Substitutions in a nanobody against a clostridial ribosome-associated protein

The target is a ribosome-associated protein from Clostridia, possibly a single domain of it: MPSKNVPITTPSIRLDQFLKWAGIAATGGQAKEMIAGGLVRVNGQTEKRRSHPIGPGDEVEIKGDSYKLTAAPVD

The starting binder is a nanobody (VHH): QVQLVESGGGLVQVGGSLRLSCVVSGSISGLGVMGWYRQAPGKRREMVADIMVIGIATYAGSVKGRFTISRDNAKKTSYLQMNNVKPEDTGVYYCRLLFGDKYWGQGTQVTVSS

Backbone model:
């Protein structure tokens, strides 16, 4: 399954913040329900903690889509 | 009751251009990751392009530099501008939305003729 490269400008982002930032969830509550419900994998393992940090090199899978976080240039 | 309606498909000459549109309608509380996927006969459906709410776009290597995805959040619409099309671009193009779950359009045929 091909991963989609997603550049981030910070060393990490919370898993729930990533779902909102991408637009997959509209609210923190929706993101929390998706994560607690087992819909999200990080590096091949289901993650149920909404606050789990992810960063460059991590791969997030949601509903069969894979996202590879990468480091973006900073100013 | 989320509906995705594609338009703009059809016949195009090799090297030509075509623009696809997808309008998201129905009761939806967010904007989602919008995308375009395609399927040629005898092949698996493959990603062509995705675009996040914040405007970050991802392209398949085979279309990078030739296709551009964009979105108009006020109209809940995504666009796929296809330039310099090749015979291998022939297939059914599906609009896709990822918001909580995945939603698909019915597809629109693009045929590249020599």
């Amino acid at each position: 399954m091909p991963s989609k490269n997603v550049p981030i400008t910070t060393p990490s982002i919370r898993l729930d913040q990533f779902l909102k930032w991408a637009g997959i969830a509209a609210t923190g509550g929706q993101a929390k329900e998706m994560i607690a419900g087992g819909l999200v994998r990080v590096n091949g393992q289901t993650e149920k903690r909404r606050s789990h940090p992810i960063g460059p090199g991590d791969e997030v899978e949601i509903k069969g889509d894979s996202y590879k976080l990468t480091a973006a240039p900073v100013d | 009751q989320v509906q995705l309606v594609e338009s703009g498909g059809g016949l195009v000459q090799v090297g030509g251009s075509l623009r696809l549109s997808c309008v998201v309608s129905g009761s939806i509380s967010g904007l989602g990751v919008m995308g375009w996927y395609r399927q040629a006969p005898g092949k698996r459906r493959e990603m062509v392009a995705d675009i996040m709410v914040i405007g970050i776009a991802t392209y398949a290597g085979s279309v990078k530099g030739r296709f551009t995805i964009s979105r108009d959040n006020a109209k809940k619409t995504s666009y796929l501008q296809m330039n310099n099309v090749k015979p291998e671009d022939t297939g059914v193009y599906y609009c896709r939305l990822l918001f909580g779950d995945k939603y698909w359009g019915q597809g629109t045929q693009v045929t590249v003729s020599s």

All structures and outcomes here are computer predictions, untested by experiment. Numbering runs sequentially along each chain, without an antibody scheme.

The nanobody's CDR2 lies against the target's helix residues W21 and A22 and nearby strands. CDR3 follows the target loop from I24 to A26 and forms salt bridges with the target's K63 and D65. CDR1 touches target A22 and G23, while framework residues and the binder's D50 meet target K4. Each trial alters the parent sequence, meaning the best design so far, and is compared with it.

Q: In trial 1, what do V33M in CDR1 and I56T in CDR2 do?

A: Computed binding goes down sharply. In the parent sequence, V33 rests on target A22, and I56 on target P7 and W21. The variant has no reliable pose, so neither the longer methionine nor the more polar threonine can be singled out.

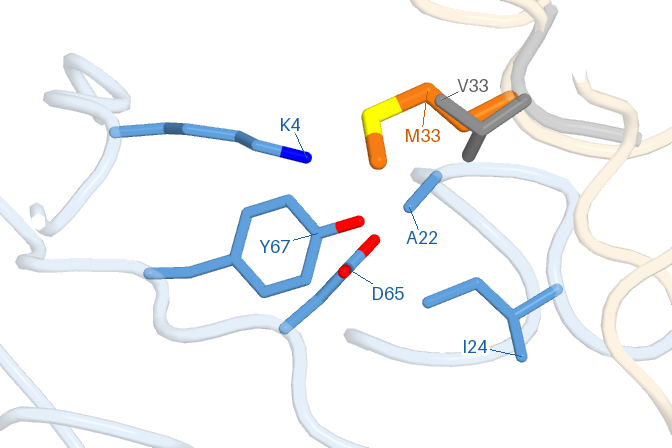
V33M overlaid on the parent pose near target A22 and I24, with the old side chain gray, the new one orange and target residues blue. These views use one predicted model apiece and draw its polar contacts as dashes; the text counts only contacts that most of the models share.

Q: Trial 2 makes F99W and D101E in CDR3. What follows?

A: The modelled interface deteriorates badly. F99 lies against target A25, A26 and Q30, and D101 pairs with target K63. Both replacements keep similar chemistry but add size, which may crowd the loop, though the pose is too uncertain to tell.

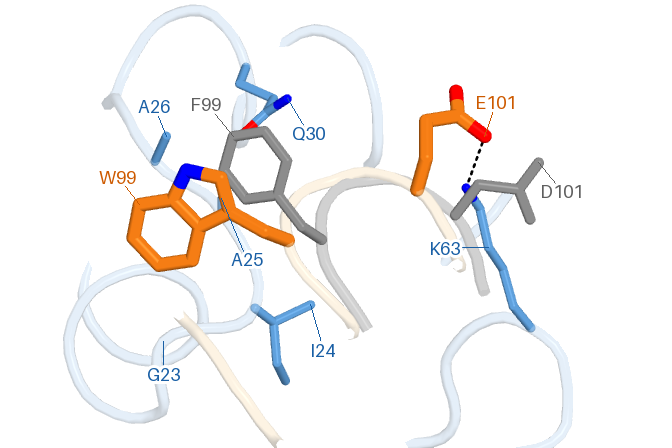
F99W and D101E with target A25, A26, Q30 and K63.

Q: How do V33T and D101G fare in trial 3?

A: They are predicted to impair binding greatly, leaving no dependable pose. Threonine puts a hydroxyl where valine meets target A22, and glycine cannot form the salt bridge to target K63. Either could matter.

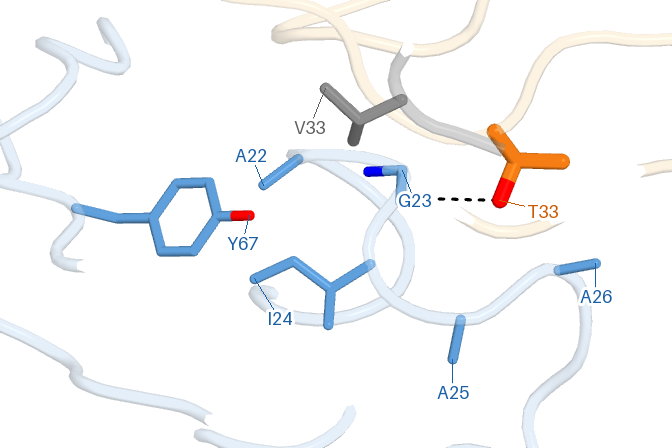
V33T with target A22, G23 and I24.

Q: What does V53K in CDR2 do alone in trial 4?

A: Computed binding goes down. V53 touches target A22 and G23 and makes a backbone hydrogen bond to A22. The lysine variant cannot be placed with confidence, so contacts offer no explanation.

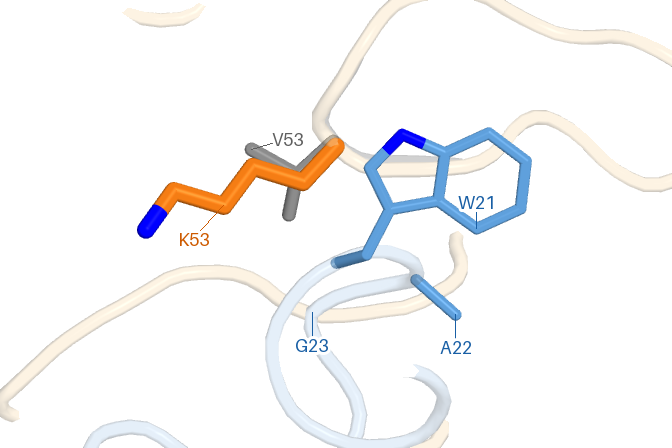
V53K with target W21, A22 and G23.

Q: Trial 5 combines G30A in CDR1 with D101I. What is the result?

A: The modelled interface deteriorates severely, and its pose is uncertain. G30 only grazes target A26, whereas D101 supplies a charge partner for target K63 that isoleucine cannot. That loss is a plausible but unisolated cause.

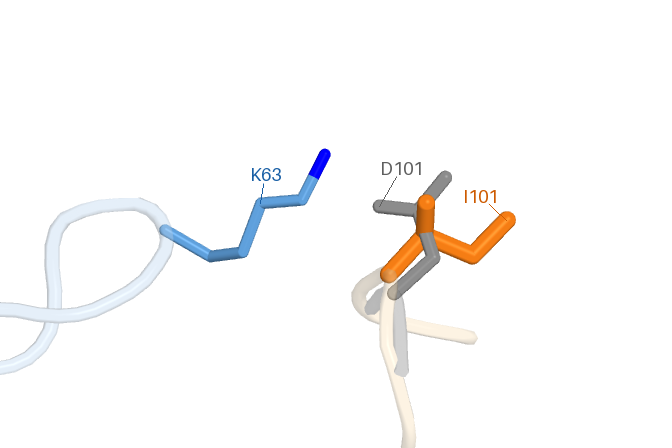
D101I overlaid on the parent pose beside target K63.

Q: What comes of L98M and F99V in CDR3 in trial 6?

A: The modelled interface improves, and both substitutions enter the parent sequence. M98 keeps leucine's contacts with target I24 and K63, while V99 retains only A26 of phenylalanine's partners. The binder's G32 loses its backbone bond to target G23, and V53 its packing on A22, but D50 is no longer close to the like-charged target D65. Reduced repulsion or an easier CDR3 fit may explain the gain, which belongs to the pair.

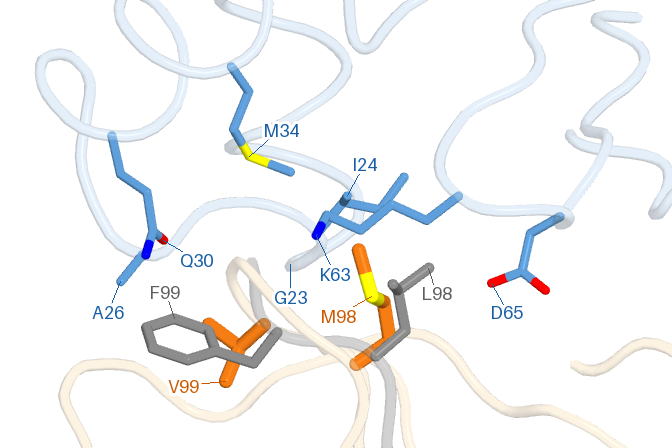
L98M and F99V with target I24, A26, Q30 and K63.

Q: What happens with V99F and D101G in trial 7?

A: A large drop in binding is predicted, with no trustworthy pose. The bulky ring returns where valine meets target A26, and the acid facing target K63 disappears. Their separate effects are unknown.

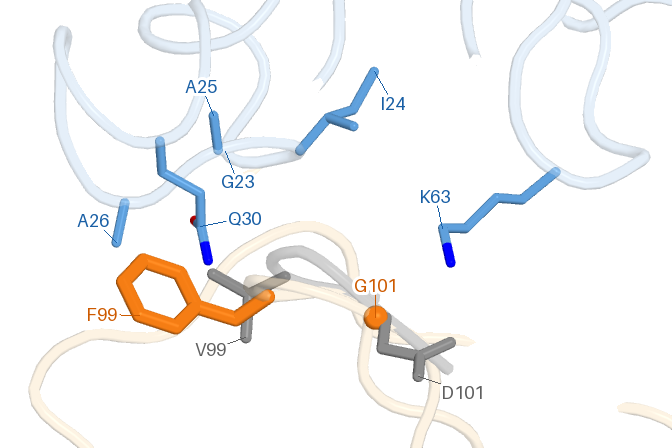
V99F and D101G overlaid on the parent pose near target A26, Q30 and K63.

Q: And G30K with D101P in trial 8?

A: Computed binding goes down steeply, and no clear pose emerges. Lysine adds bulk and charge where glycine skims target A26. Proline removes the charge partner of target K63 and constrains the CDR3 backbone.

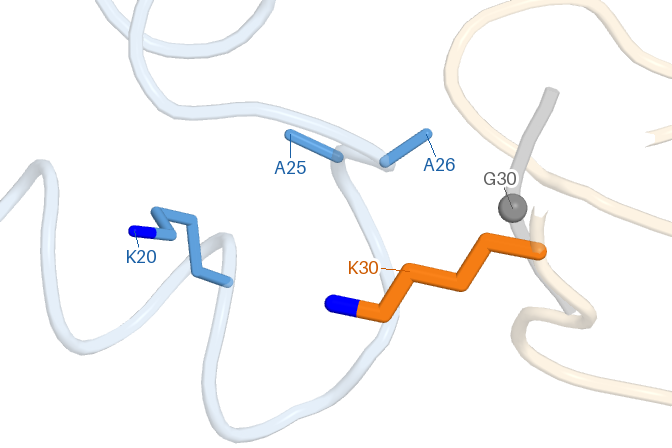
G30K with target K20, A25 and A26.

Q: Trial 9 pairs V53K with K102I in CDR3. How does it fare?

A: The pair is predicted to improve binding and is carried forward. K53 keeps the backbone bond to target A22, lies against G23 and adds a hydrogen bond to the backbone of target K20. I102 still packs against target K63 but gives up lysine's bond to that residue's backbone and its salt bridge to target D65. Since V53K alone lowers computed binding in trial 4, any benefit from it seems to depend on K102I or the changes at 98 and 99.

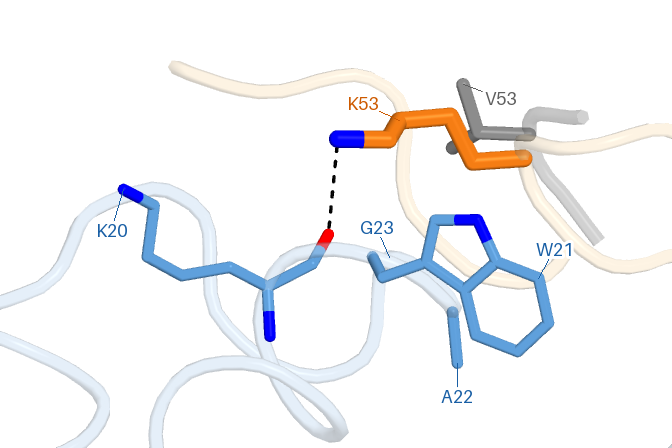
V53K with target K20, W21, A22 and G23.

Q: What do V33S and I54A in CDR2 do together in trial 10?

A: The modelled interface deteriorates greatly. V33, now resting on target I24, becomes a serine that only brushes the target, and alanine loses I54's contact with target W21. The binder's K53 also loses its bonds to target K20 and A22, and M98 leaves I24. Shrinking these nonpolar side chains seems to loosen their neighbours too.

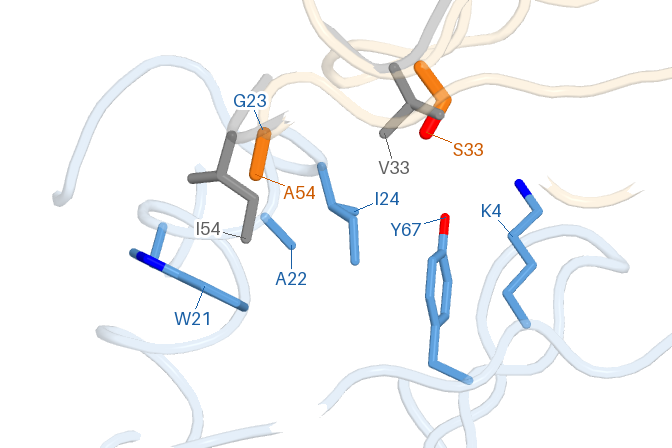
V33S and I54A with target W21, G23, I24 and Y67.

Q: In trial 11, what is the effect of I54Y?

A: Computed binding goes up, and Y54 joins the parent sequence. Like isoleucine, tyrosine packs against target W21, and the binder's M52 trades contact with target Y67 for W21. A broad aromatic ring probably covers the tryptophan better, consistent with alanine losing touch with it.

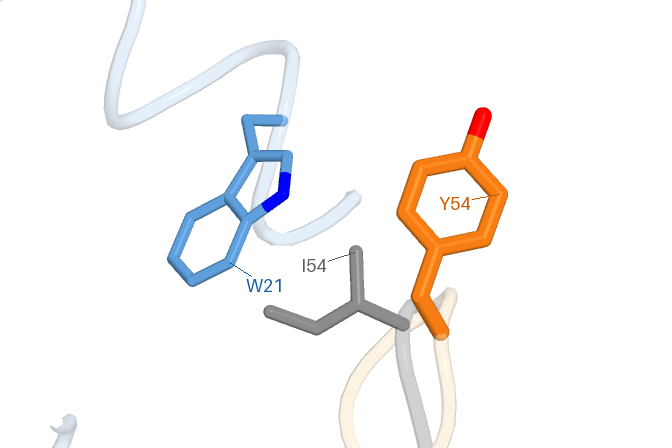
I54Y beside target W21.

Q: Trial 12 makes M52V in CDR2 and R96N in CDR3. What follows?

A: These are predicted to impair binding severely, and the pose becomes unreliable. M52 spans target V6, W21 and A22, which valine may be too short to do. Asparagine removes R96's repulsion with target K4 but also its salt bridge to D65.

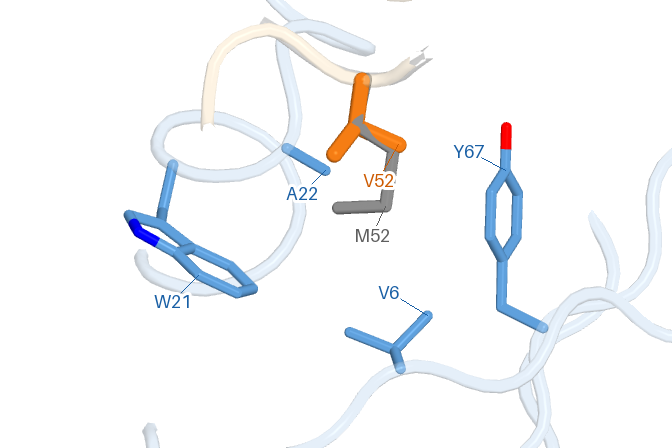
M52V overlaid on the parent pose near target V6, W21, A22 and Y67.

Q: How do S29K and G30I in CDR1 fare in trial 13?

A: Computed binding goes down a long way. Both original residues only skim the target around A26. K29 finds no steady partner, I30 packs against A26, and the binder's M52 switches from target W21 back to Y67. The added bulk may shift the binder, but these modest contact changes do not explain so large a drop.

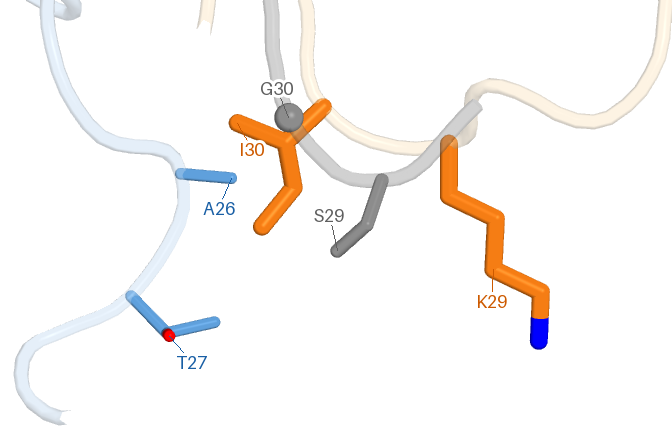
S29K and G30I with target A26 and T27.

Q: What does V33H do in trial 14?

A: The modelled interface deteriorates sharply. Histidine packs against and hydrogen-bonds to target Y67, but abandons valine's contacts with G23 and I24, and the binder's K53 loses its bond to target K20. Taken with the methionine, threonine and serine variants, this suggests the site suits a compact nonpolar side chain.

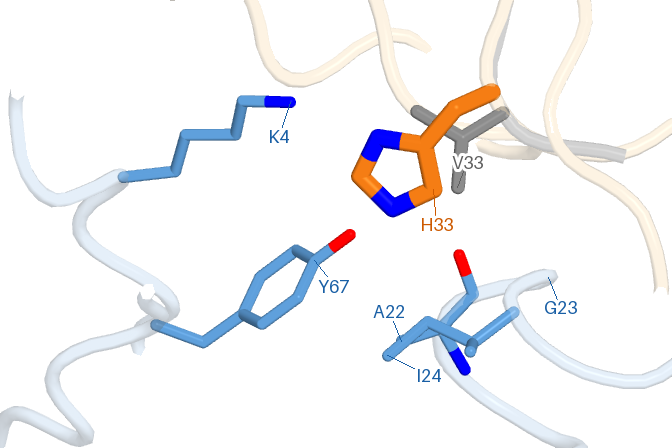
V33H with target G23, I24 and Y67.

Q: What comes of I56Y and G100R in CDR3 in trial 15?

A: Predicted binding falls heavily, with no credible pose. I56 fits against target P7 and W21, and G100 makes a backbone hydrogen bond to target I24. Either larger side chain might disturb that close approach.

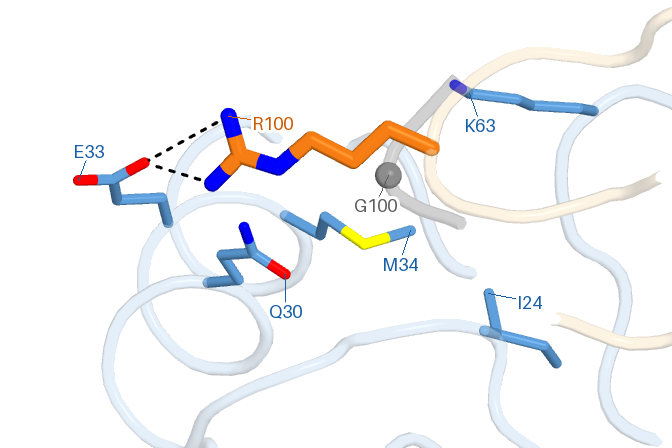
G100R with target I24, Q30, E33, M34 and K63.

Q: What happens with M98E in trial 16?

A: It is predicted to impair binding greatly. Methionine, like leucine before it, lies against target I24 and K63. The variant's pose is uncertain, but burying a charge beside I24 probably costs more than pairing with K63 could repay.

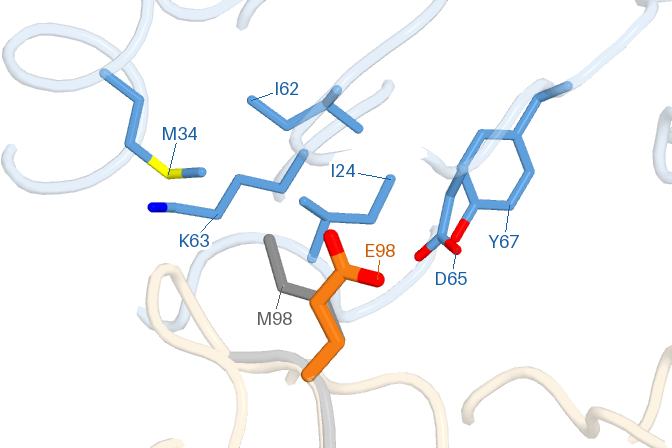
M98E overlaid on the parent pose near target I24, K63 and D65.

Q: In trial 17, what does M52W do?

A: Computed binding goes down sharply, and no convincing pose is found. Flexible methionine fits among target V6, W21 and A22, where a large rigid ring may not. The valine variant also suggests that shape matters here, although it includes another substitution.

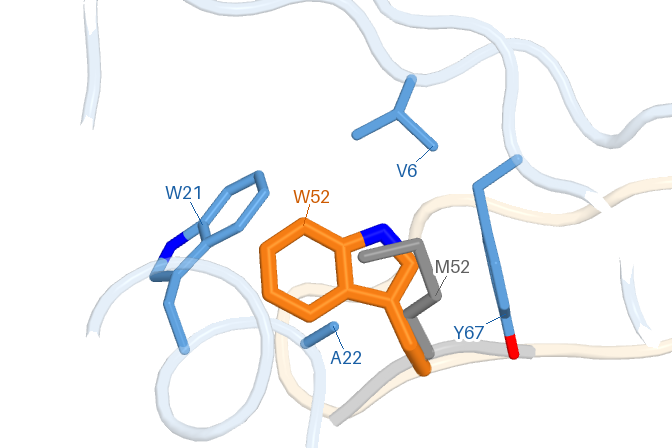
M52W overlaid on the parent pose near target V6, W21, A22 and Y67.

The best design is the one from trial 11, carrying V53K, I54Y, L98M, F99V and K102I. It has a confidently modelled interface and is predicted to bind far better than the start.

Its sequence is: QVQLVESGGGLVQVGGSLRLSCVVSGSISGLGVMGWYRQAPGKRREMVADIMKYGIATYAGSVKGRFTISRDNAKKTSYLQMNNVKPEDTGVYYCRLMVGDIYWGQGTQVTVSS

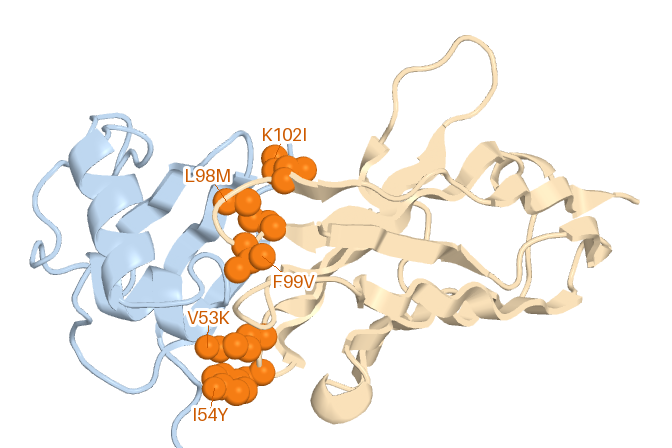
The whole final complex, with the target pale blue, the binder pale orange and side chains that differ from the start as orange spheres.

The predictions favor nonpolar cover around the target's W21, supplied by an aromatic ring at binder position 54, flexible methionine at 52 and isoleucine at 56. Along the target loop from G23 to A26, they favor compact valine at binder position 33, an uncharged side chain at 98, best as methionine paired with valine at 99, and a retained glycine at 100. On that background, lysine at 53, reaching the backbone of target K20, is favored together with isoleucine at 102.

The best model also keeps salt bridges from the binder's D50, R96 and D101 to the target's K4, D65 and K63, respectively. Every variant replacing D101 fares much worse in prediction, though always alongside another substitution. The clearest things to avoid are histidine at 33, tryptophan at 52 and a negative charge at 98. Paired substitutions also argue, less directly, against adding bulk at 29, 30 and 100 or shrinking the side chains at 33 and 54.